Client: The target is an excisionase-family DNA binding domain protein from Alphaproteobacteria, and the binder is a nanobody.

Target: MNVFHTVEQVAERLGLHPKTVLRFIREGRLRATRVGKSYRIIASDLDAFAGVDTSAAKHSVRVTSILEVGDLDLDRAQTIATFLSTAIMSTQARPNPIQLTTAFDDAARLLKVVIIGTPADTAQLLQLTQIQLENLR

Starting nanobody: QWQLVESGGGLVQAGGSLRLSCTASGFTVSDYLMGWYRQTAGNEREWVAFISSRGMTVYADSVKGRFTISRDNAKNTVYLQMNSLKPEDTAVYYCATYDPYRPEIDSWGQGTPVTVSS

Co-folded model of the target and the binder:
Amino acid sequence: MNVFHTVEQVAERLGLHPKTVLRFIREGRLRATRVGKSYRIIASDLDAFAGVDTSAAKHSVRVTSILEVGDLDLDRAQTIATFLSTAIMSTQARPNPIQLTTAFDDAARLLKVVIIGTPADTAQLLQLTQIQLENLR
Amino acid sequence: QWQLVESGGGLVQAGGSLRLSCTASGFTVSDYLMGWYRQTAGNEREWVAFISSRGMTVYADSVKGRFTISRDNAKNTVYLQMNSLKPEDTAVYYCATYDPYRPEIDSWGQGTPVTVSS
């Protein structure tokens, strides 16, 4: 059985204006179901949201980065791809998991790596890519 | 044959410190990418920190500012200094390396358990 809150109840609990709570709903930071003219927020979603610091709750920022790594054989491309895939495995249970796609063109000797995530997650994966590339030399 | 032996794990109170050691044989730690992983029961191993042959370091967000990876080339040993420990740091910690020329061969130690009590 799920307990639901109204926008006004959420605003009171968080010490925020109802318009601020509505903005969080519009931005997808707080999940809500619309019933007529009003929203209902599941209590568990509110508890998860309330555990996030205020700066993290203000904005949703996503980065798409594309790396092209040339002059690789299949084995080195697999090393990079496996290294990065292993690094993100523990993050897959998070609400906004890192999206990673790799593709290797053997004829072109080219590995493409597409990373979609927060700026912080993206920066870490770029550093991991760099550190593994240094190892492969 | 490449081997890694972890040591230094144990029981420690929250807020305390431990230093893990990883001694290598069969290769020189300063020539390769070295790292630490940790694993809690029922979960995938997660990376903690890496140090490159040139000394570049990368840390997971969950440990940044609290953990420091380093090496002692004379002892052929990599360290993980863990400060301000939290109960969520409880795991088995593994030292690892990657052979850049044989990607199917990953080397791991046996692991050293760390328990952080509240």

Where is the site?

Consultant: Mainly on two target helices, around Phe83 and from Gln124 to Asn135, plus the tail ending at Arg137. Numbering is sequential along each chain, not an antibody scheme. Every structure and binding outcome here is predicted rather than measured. Each candidate is compared with the parent, the best design so far.

Client: Is the S52Y candidate worse at binding than the starting parent?

Consultant: Yes, it is predicted to be far worse. Ser52 in CDR2 rests against target Ile131 and hydrogen-bonds to Glu134. Tyrosine yields no reliable pose, probably because its ring is too bulky here.

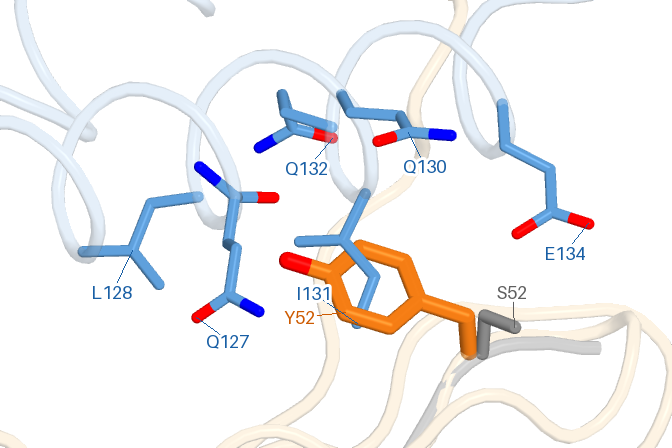
S52Y overlaid on the parent's pose near target Ile131 and Glu134, with the old side chain gray, the new orange and target residues blue. Only one of the repeated predictions is pictured each time, with dashes for its possible hydrogen bonds; the description keeps to bonds found in a majority of the models.

Client: True or false: S53Y, V58M and P100Q together would cost binding.

Consultant: True, the predicted loss is large. Binder Ser53 only grazes the target, but Val58 meets target Gln127 and Ile131, and Pro100 meets Asn135 and Leu136. No dependable complex emerges, so the cause stays unclear.

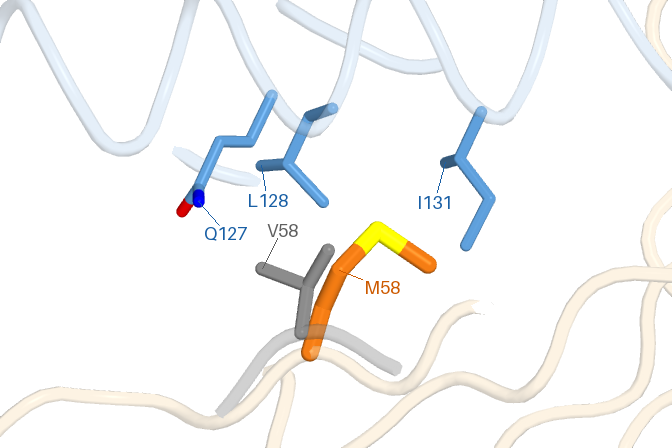
V58M overlaid on the parent's pose, with target Gln127, Leu128 and Ile131.

Client: Does V58I make a tighter or a looser binder?

Consultant: Tighter, by prediction, and it becomes the parent. This CDR2 position keeps target Gln127 and Ile131 and adds Leu128, suggesting the extra carbon fills hydrophobic space. Framework Glu46 also reaches target Ser90.

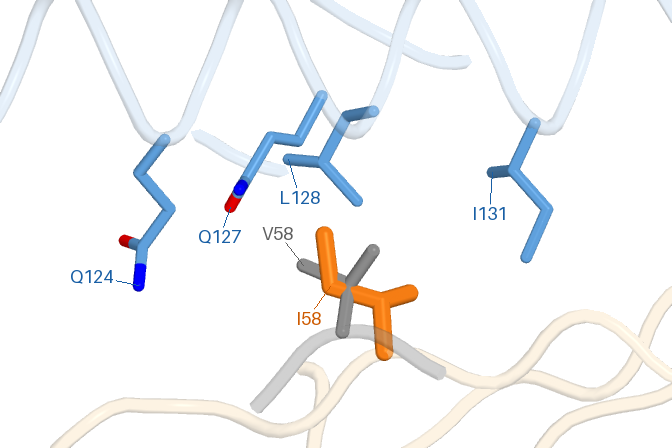
V58I beside target Gln127, Leu128 and Ile131.

Client: Is binding worse with R54W, T57L and I58E?

Consultant: Yes, far worse in the prediction, with no trustworthy pose. In CDR2, Arg54 and Thr57 only brush the target, while Ile58 lies against its Leu128 and Ile131. Burying a charge there is plausibly costly, though that replacement isn't isolated.

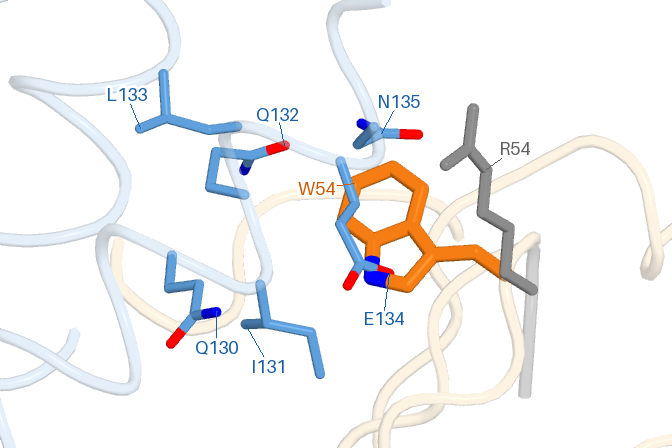
R54W overlaid on the parent's pose, near target Glu134 and Asn135.

Client: True or false: Y32S, R54H and P100W would weaken binding.

Consultant: True, a large loss is expected. Binder Tyr32 and Arg54 are peripheral, whereas Pro100 in CDR3 sits against target Asn135 and Leu136. Tryptophan might crowd that spot, but the candidate's placement is too uncertain to tell.

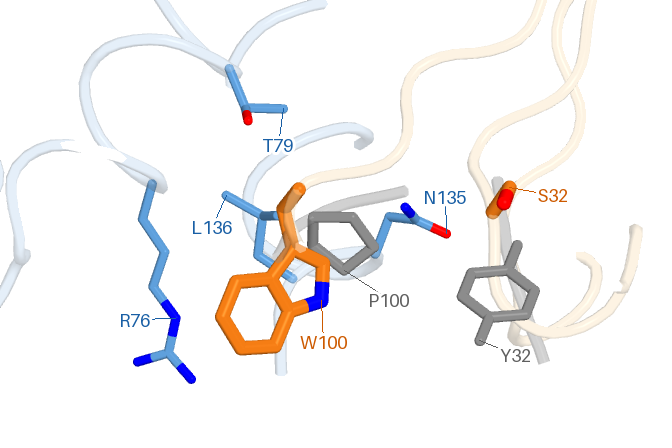
P100W and Y32S with target Thr79, Asn135 and Leu136.

Client: Tighter or looser with S53R, M56S and E104H?

Consultant: Much tighter, as modelled, and all three carry forward. In CDR2, Arg53 reaches where serine did not, hydrogen-bonding to the target's Glu134 backbone and touching Asn135, despite the like charge of nearby Arg137. Ser56 gives up methionine's packing against target Gln130 and Ile131. In CDR3, His104 hydrogen-bonds to target Gln78, where glutamate had no lasting contact. The new bonds may outweigh the lost packing, but the credit can't be divided.

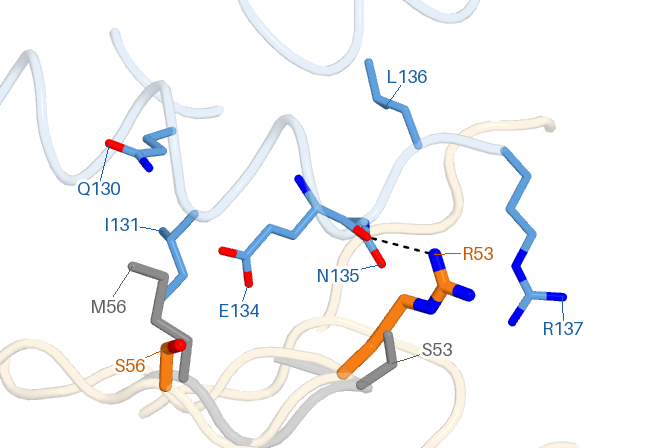
S53R and M56S with target Ile131, Glu134, Asn135 and Arg137.

Client: Is a candidate with L33Y, R53K and I58V worse than this parent?

Consultant: Yes, predicted binding is far worse, and no pose is convincing. Leu33 in CDR1 nestles among target Phe83, Ile131, Gln132 and Asn135, where tyrosine may not fit. The other replacements also put Arg53's hydrogen bond and Ile58's contact with target Leu128 at risk.

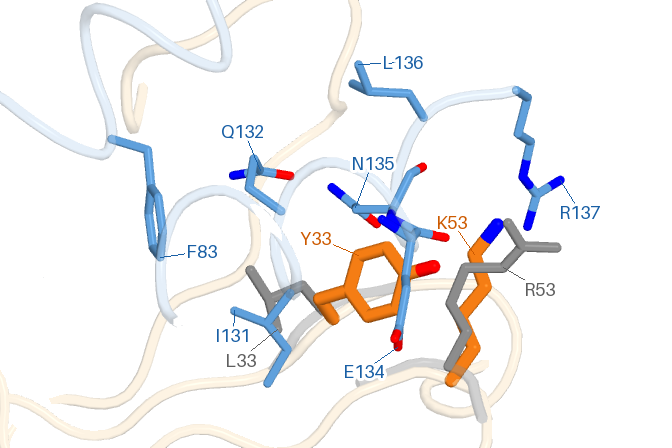
L33Y and R53K overlaid on the parent's pose, with target Phe83, Glu134 and Asn135.

Client: True or false: D99A would cost some binding.

Consultant: True, computed binding falls. Asp99 in CDR3 only skims target Thr79, and alanine makes no lasting contact. Yet binder Asp31 and Tyr101 lose contacts with target Arg137, so the aspartate may help position the loops.

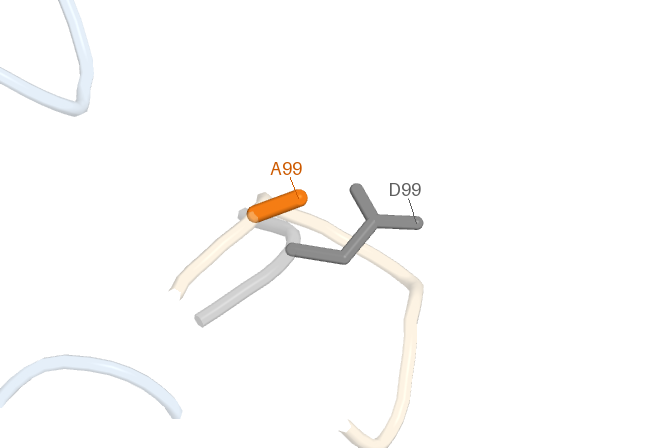
D99A, with no target residue near enough to draw.

Client: Do R53E and P100N bind tighter or looser?

Consultant: Much looser, by prediction. Binder Glu53 still touches target Asn135 but loses the bond to Glu134's backbone; glutamate cannot donate hydrogen bonds as arginine does. Binder Asn100 trades proline's packing against target Asn135 and Leu136 for a backbone hydrogen bond to Thr79. Either change could loosen the hold on the tail.

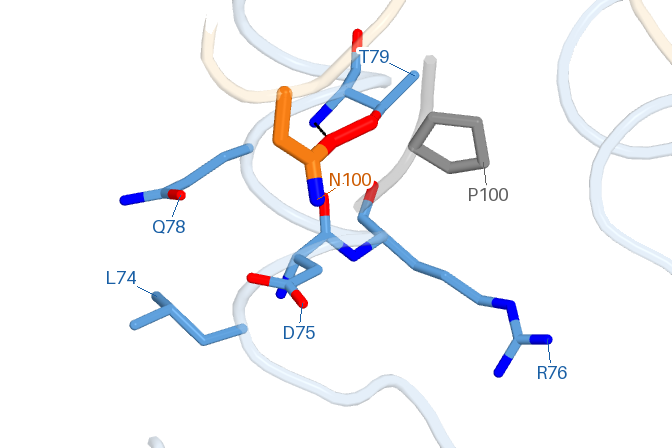
P100N, with the parent overlaid on the new pose, near target Arg76, Gln78 and Thr79.

Client: Is P103K worse at binding?

Consultant: Yes, far worse as modelled. Pro103 in CDR3 lies against target Asp75, Gln78 and Thr79. With lysine the nanobody docks differently, making a salt bridge to target Asp47 and a backbone hydrogen bond to Arg13. Proline's rigidity may support the original fit.

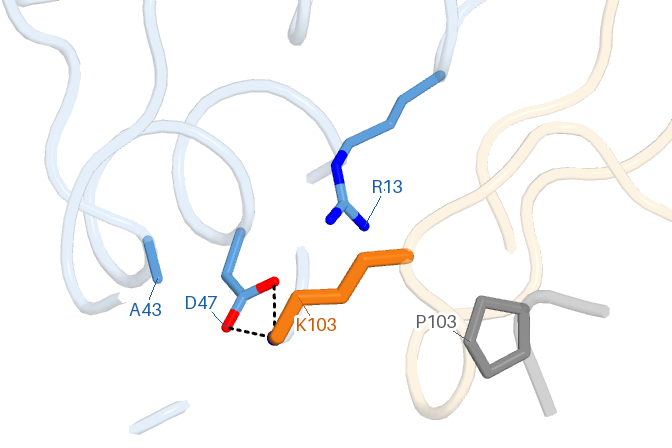
P103K, with the parent overlaid on the new pose, near target Arg13 and Asp47.

Client: True or false: I58V with R102G would sacrifice binding.

Consultant: False; it gains predicted binding and becomes the parent. Binder Val58 gives up target Leu128, and neither arginine nor glycine at CDR3 position 102 holds a contact. Elsewhere, binder Arg53 gains a hydrogen bond to the target's Leu136 backbone, and Ser56 one to Glu134. Since isoleucine alone fared better earlier, glycine may help by letting the loop resettle, but it isn't tested separately.

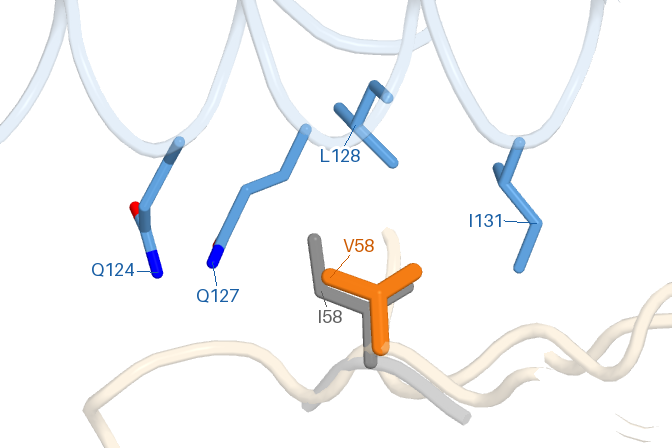
I58V beside target Gln127, Leu128 and Ile131.

Client: Tighter or looser with Y98Q and D99S?

Consultant: The prediction is much looser. In CDR3, Gln98 still meets target Phe83 but lacks tyrosine's ring and loses the backbone hydrogen bond to Asn135. Ser99 stays marginal, like the aspartate. Poorer aromatic packing or an altered loop could be responsible.

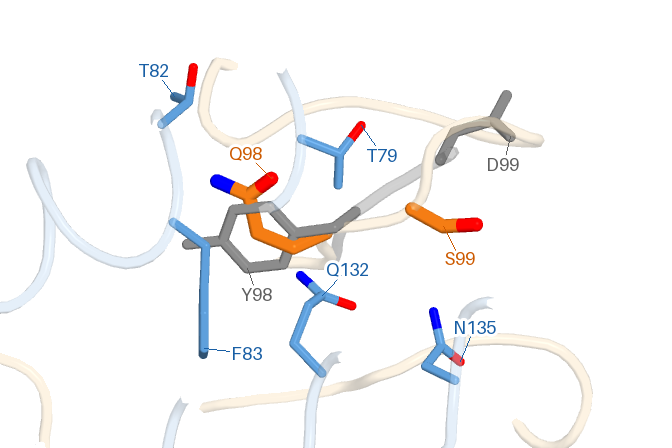
Y98Q and D99S with target Thr79, Phe83 and Asn135.

Client: Is Y32R with Y98F worse than the parent?

Consultant: Yes, it is expected to bind worse. Binder Phe98 keeps tyrosine's contacts with target Phe83 and Asn135, and position 32 still just grazes Asn135, so the local contacts don't explain it. Farther away, framework contacts with target Thr86 and Ser90 disappear as others form.

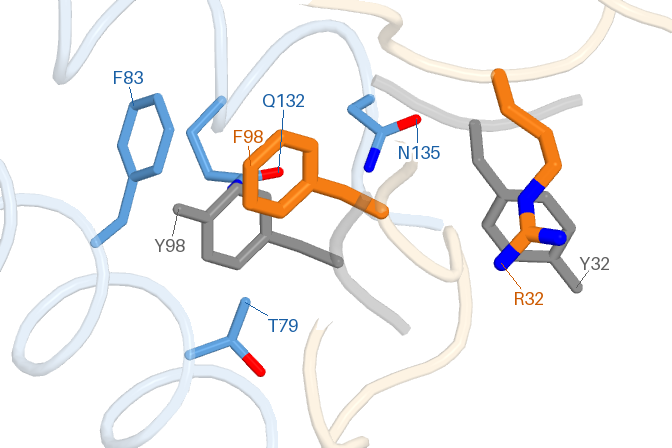
Y98F and Y32R with target Phe83, Gln132 and Asn135.

Client: True or false: R53S, G102R and H104S would reduce binding.

Consultant: True, modelled binding drops. Binder Ser53 loses arginine's hydrogen bonds to the backbone of target Glu134 and Leu136, presumably for lack of reach. Positions 102 and 104 have no stable contact before or after, though they could matter through CDR3's shape.

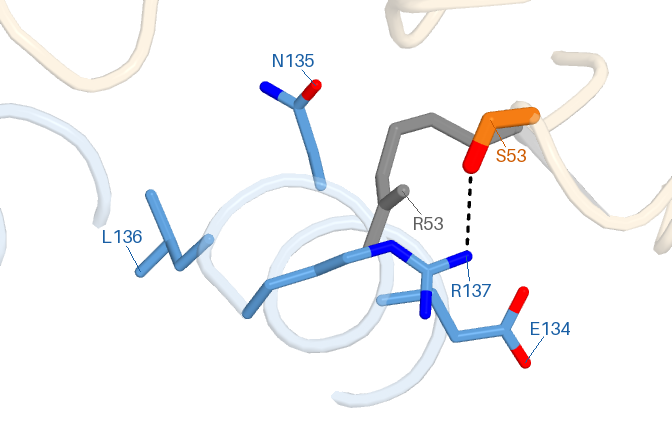
R53S beside target Glu134, Leu136 and Arg137.

Client: Is the Y32H, T57A and P100L candidate tighter or looser?

Consultant: Far looser, by computation. Binder Leu100 keeps target Leu136 but drops proline's contacts with Thr79 and Asn135, while positions 32 and 57 stay at the fringe. Proline's compact ring may matter, although it is never replaced alone.

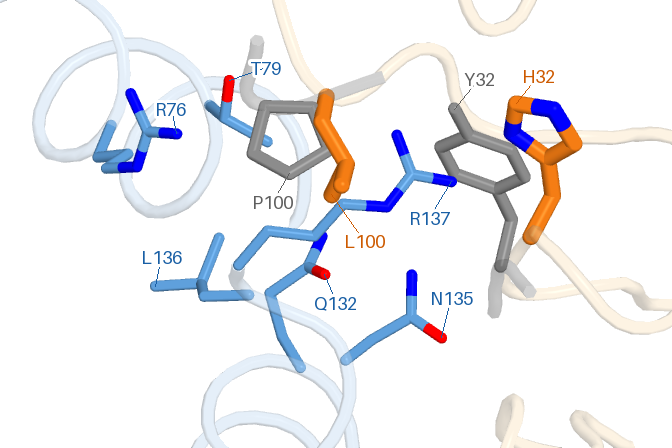
P100L and Y32H with target Thr79, Asn135 and Leu136.

Client: Is binding worse with L33I and Y98I?

Consultant: Yes, predicted to be far worse, without a credible pose. Binder Leu33 and Tyr98 both press on target Phe83 and hydrogen-bond through their backbones to Asn135. Isoleucine branches nearer the backbone and may disturb that arrangement despite being hydrophobic.

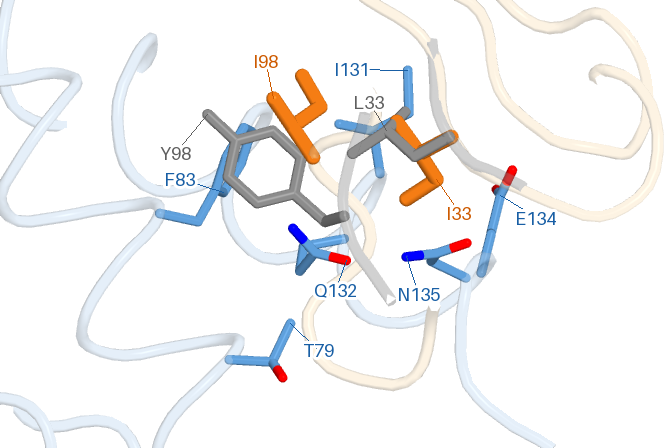
L33I and Y98I overlaid on the parent's pose, with target Phe83, Ile131 and Asn135.

Client: Which design comes out best?

Consultant: The one carrying S53R, M56S, R102G and E104H, with position 58 back at valine. It is predicted to bind far better than the start, with a confidently modelled interface.

Final nanobody: QWQLVESGGGLVQAGGSLRLSCTASGFTVSDYLMGWYRQTAGNEREWVAFISRRGSTVYADSVKGRFTISRDNAKNTVYLQMNSLKPEDTAVYYCATYDPYGPHIDSWGQGTPVTVSS

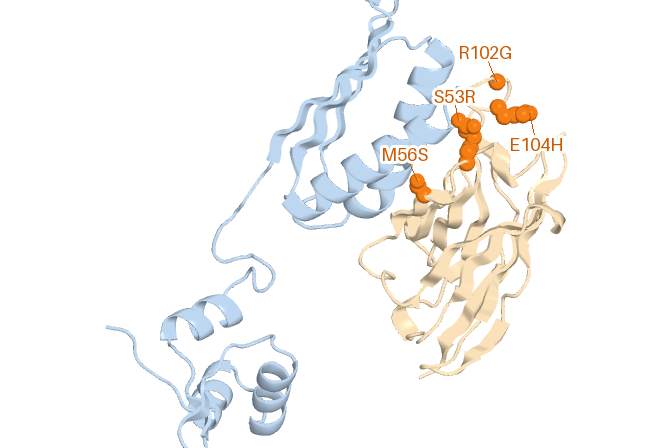
The final complex, with the target pale blue, the binder pale orange and side chains that differ from the start as orange spheres.

Client: What does this target want from a binder?

Consultant: The predictions favor close hydrophobic cover over target Phe83, Leu128 and Ile131. The binder supplies it through Leu33, the aromatic Trp47, Phe50 and Tyr98, and valine or isoleucine at 58, with isoleucine ahead in the only direct comparison.

Around target Glu134 and the tail, they favor hydrogen-bond donors: small serines at binder positions 52 and 56, and a long arginine at 53 that reaches the target's backbone. In CDR3, they favor keeping Asp99, Pro100 and Pro103. Arg53, Ser56, Gly102 and His104 have support only in combination.

They argue against bulk at 52 and, less cleanly, against charge at 58 or reshaping 33 and 98. Avoid assuming that a residue with little contact, such as the binder's Asp99, is free to change.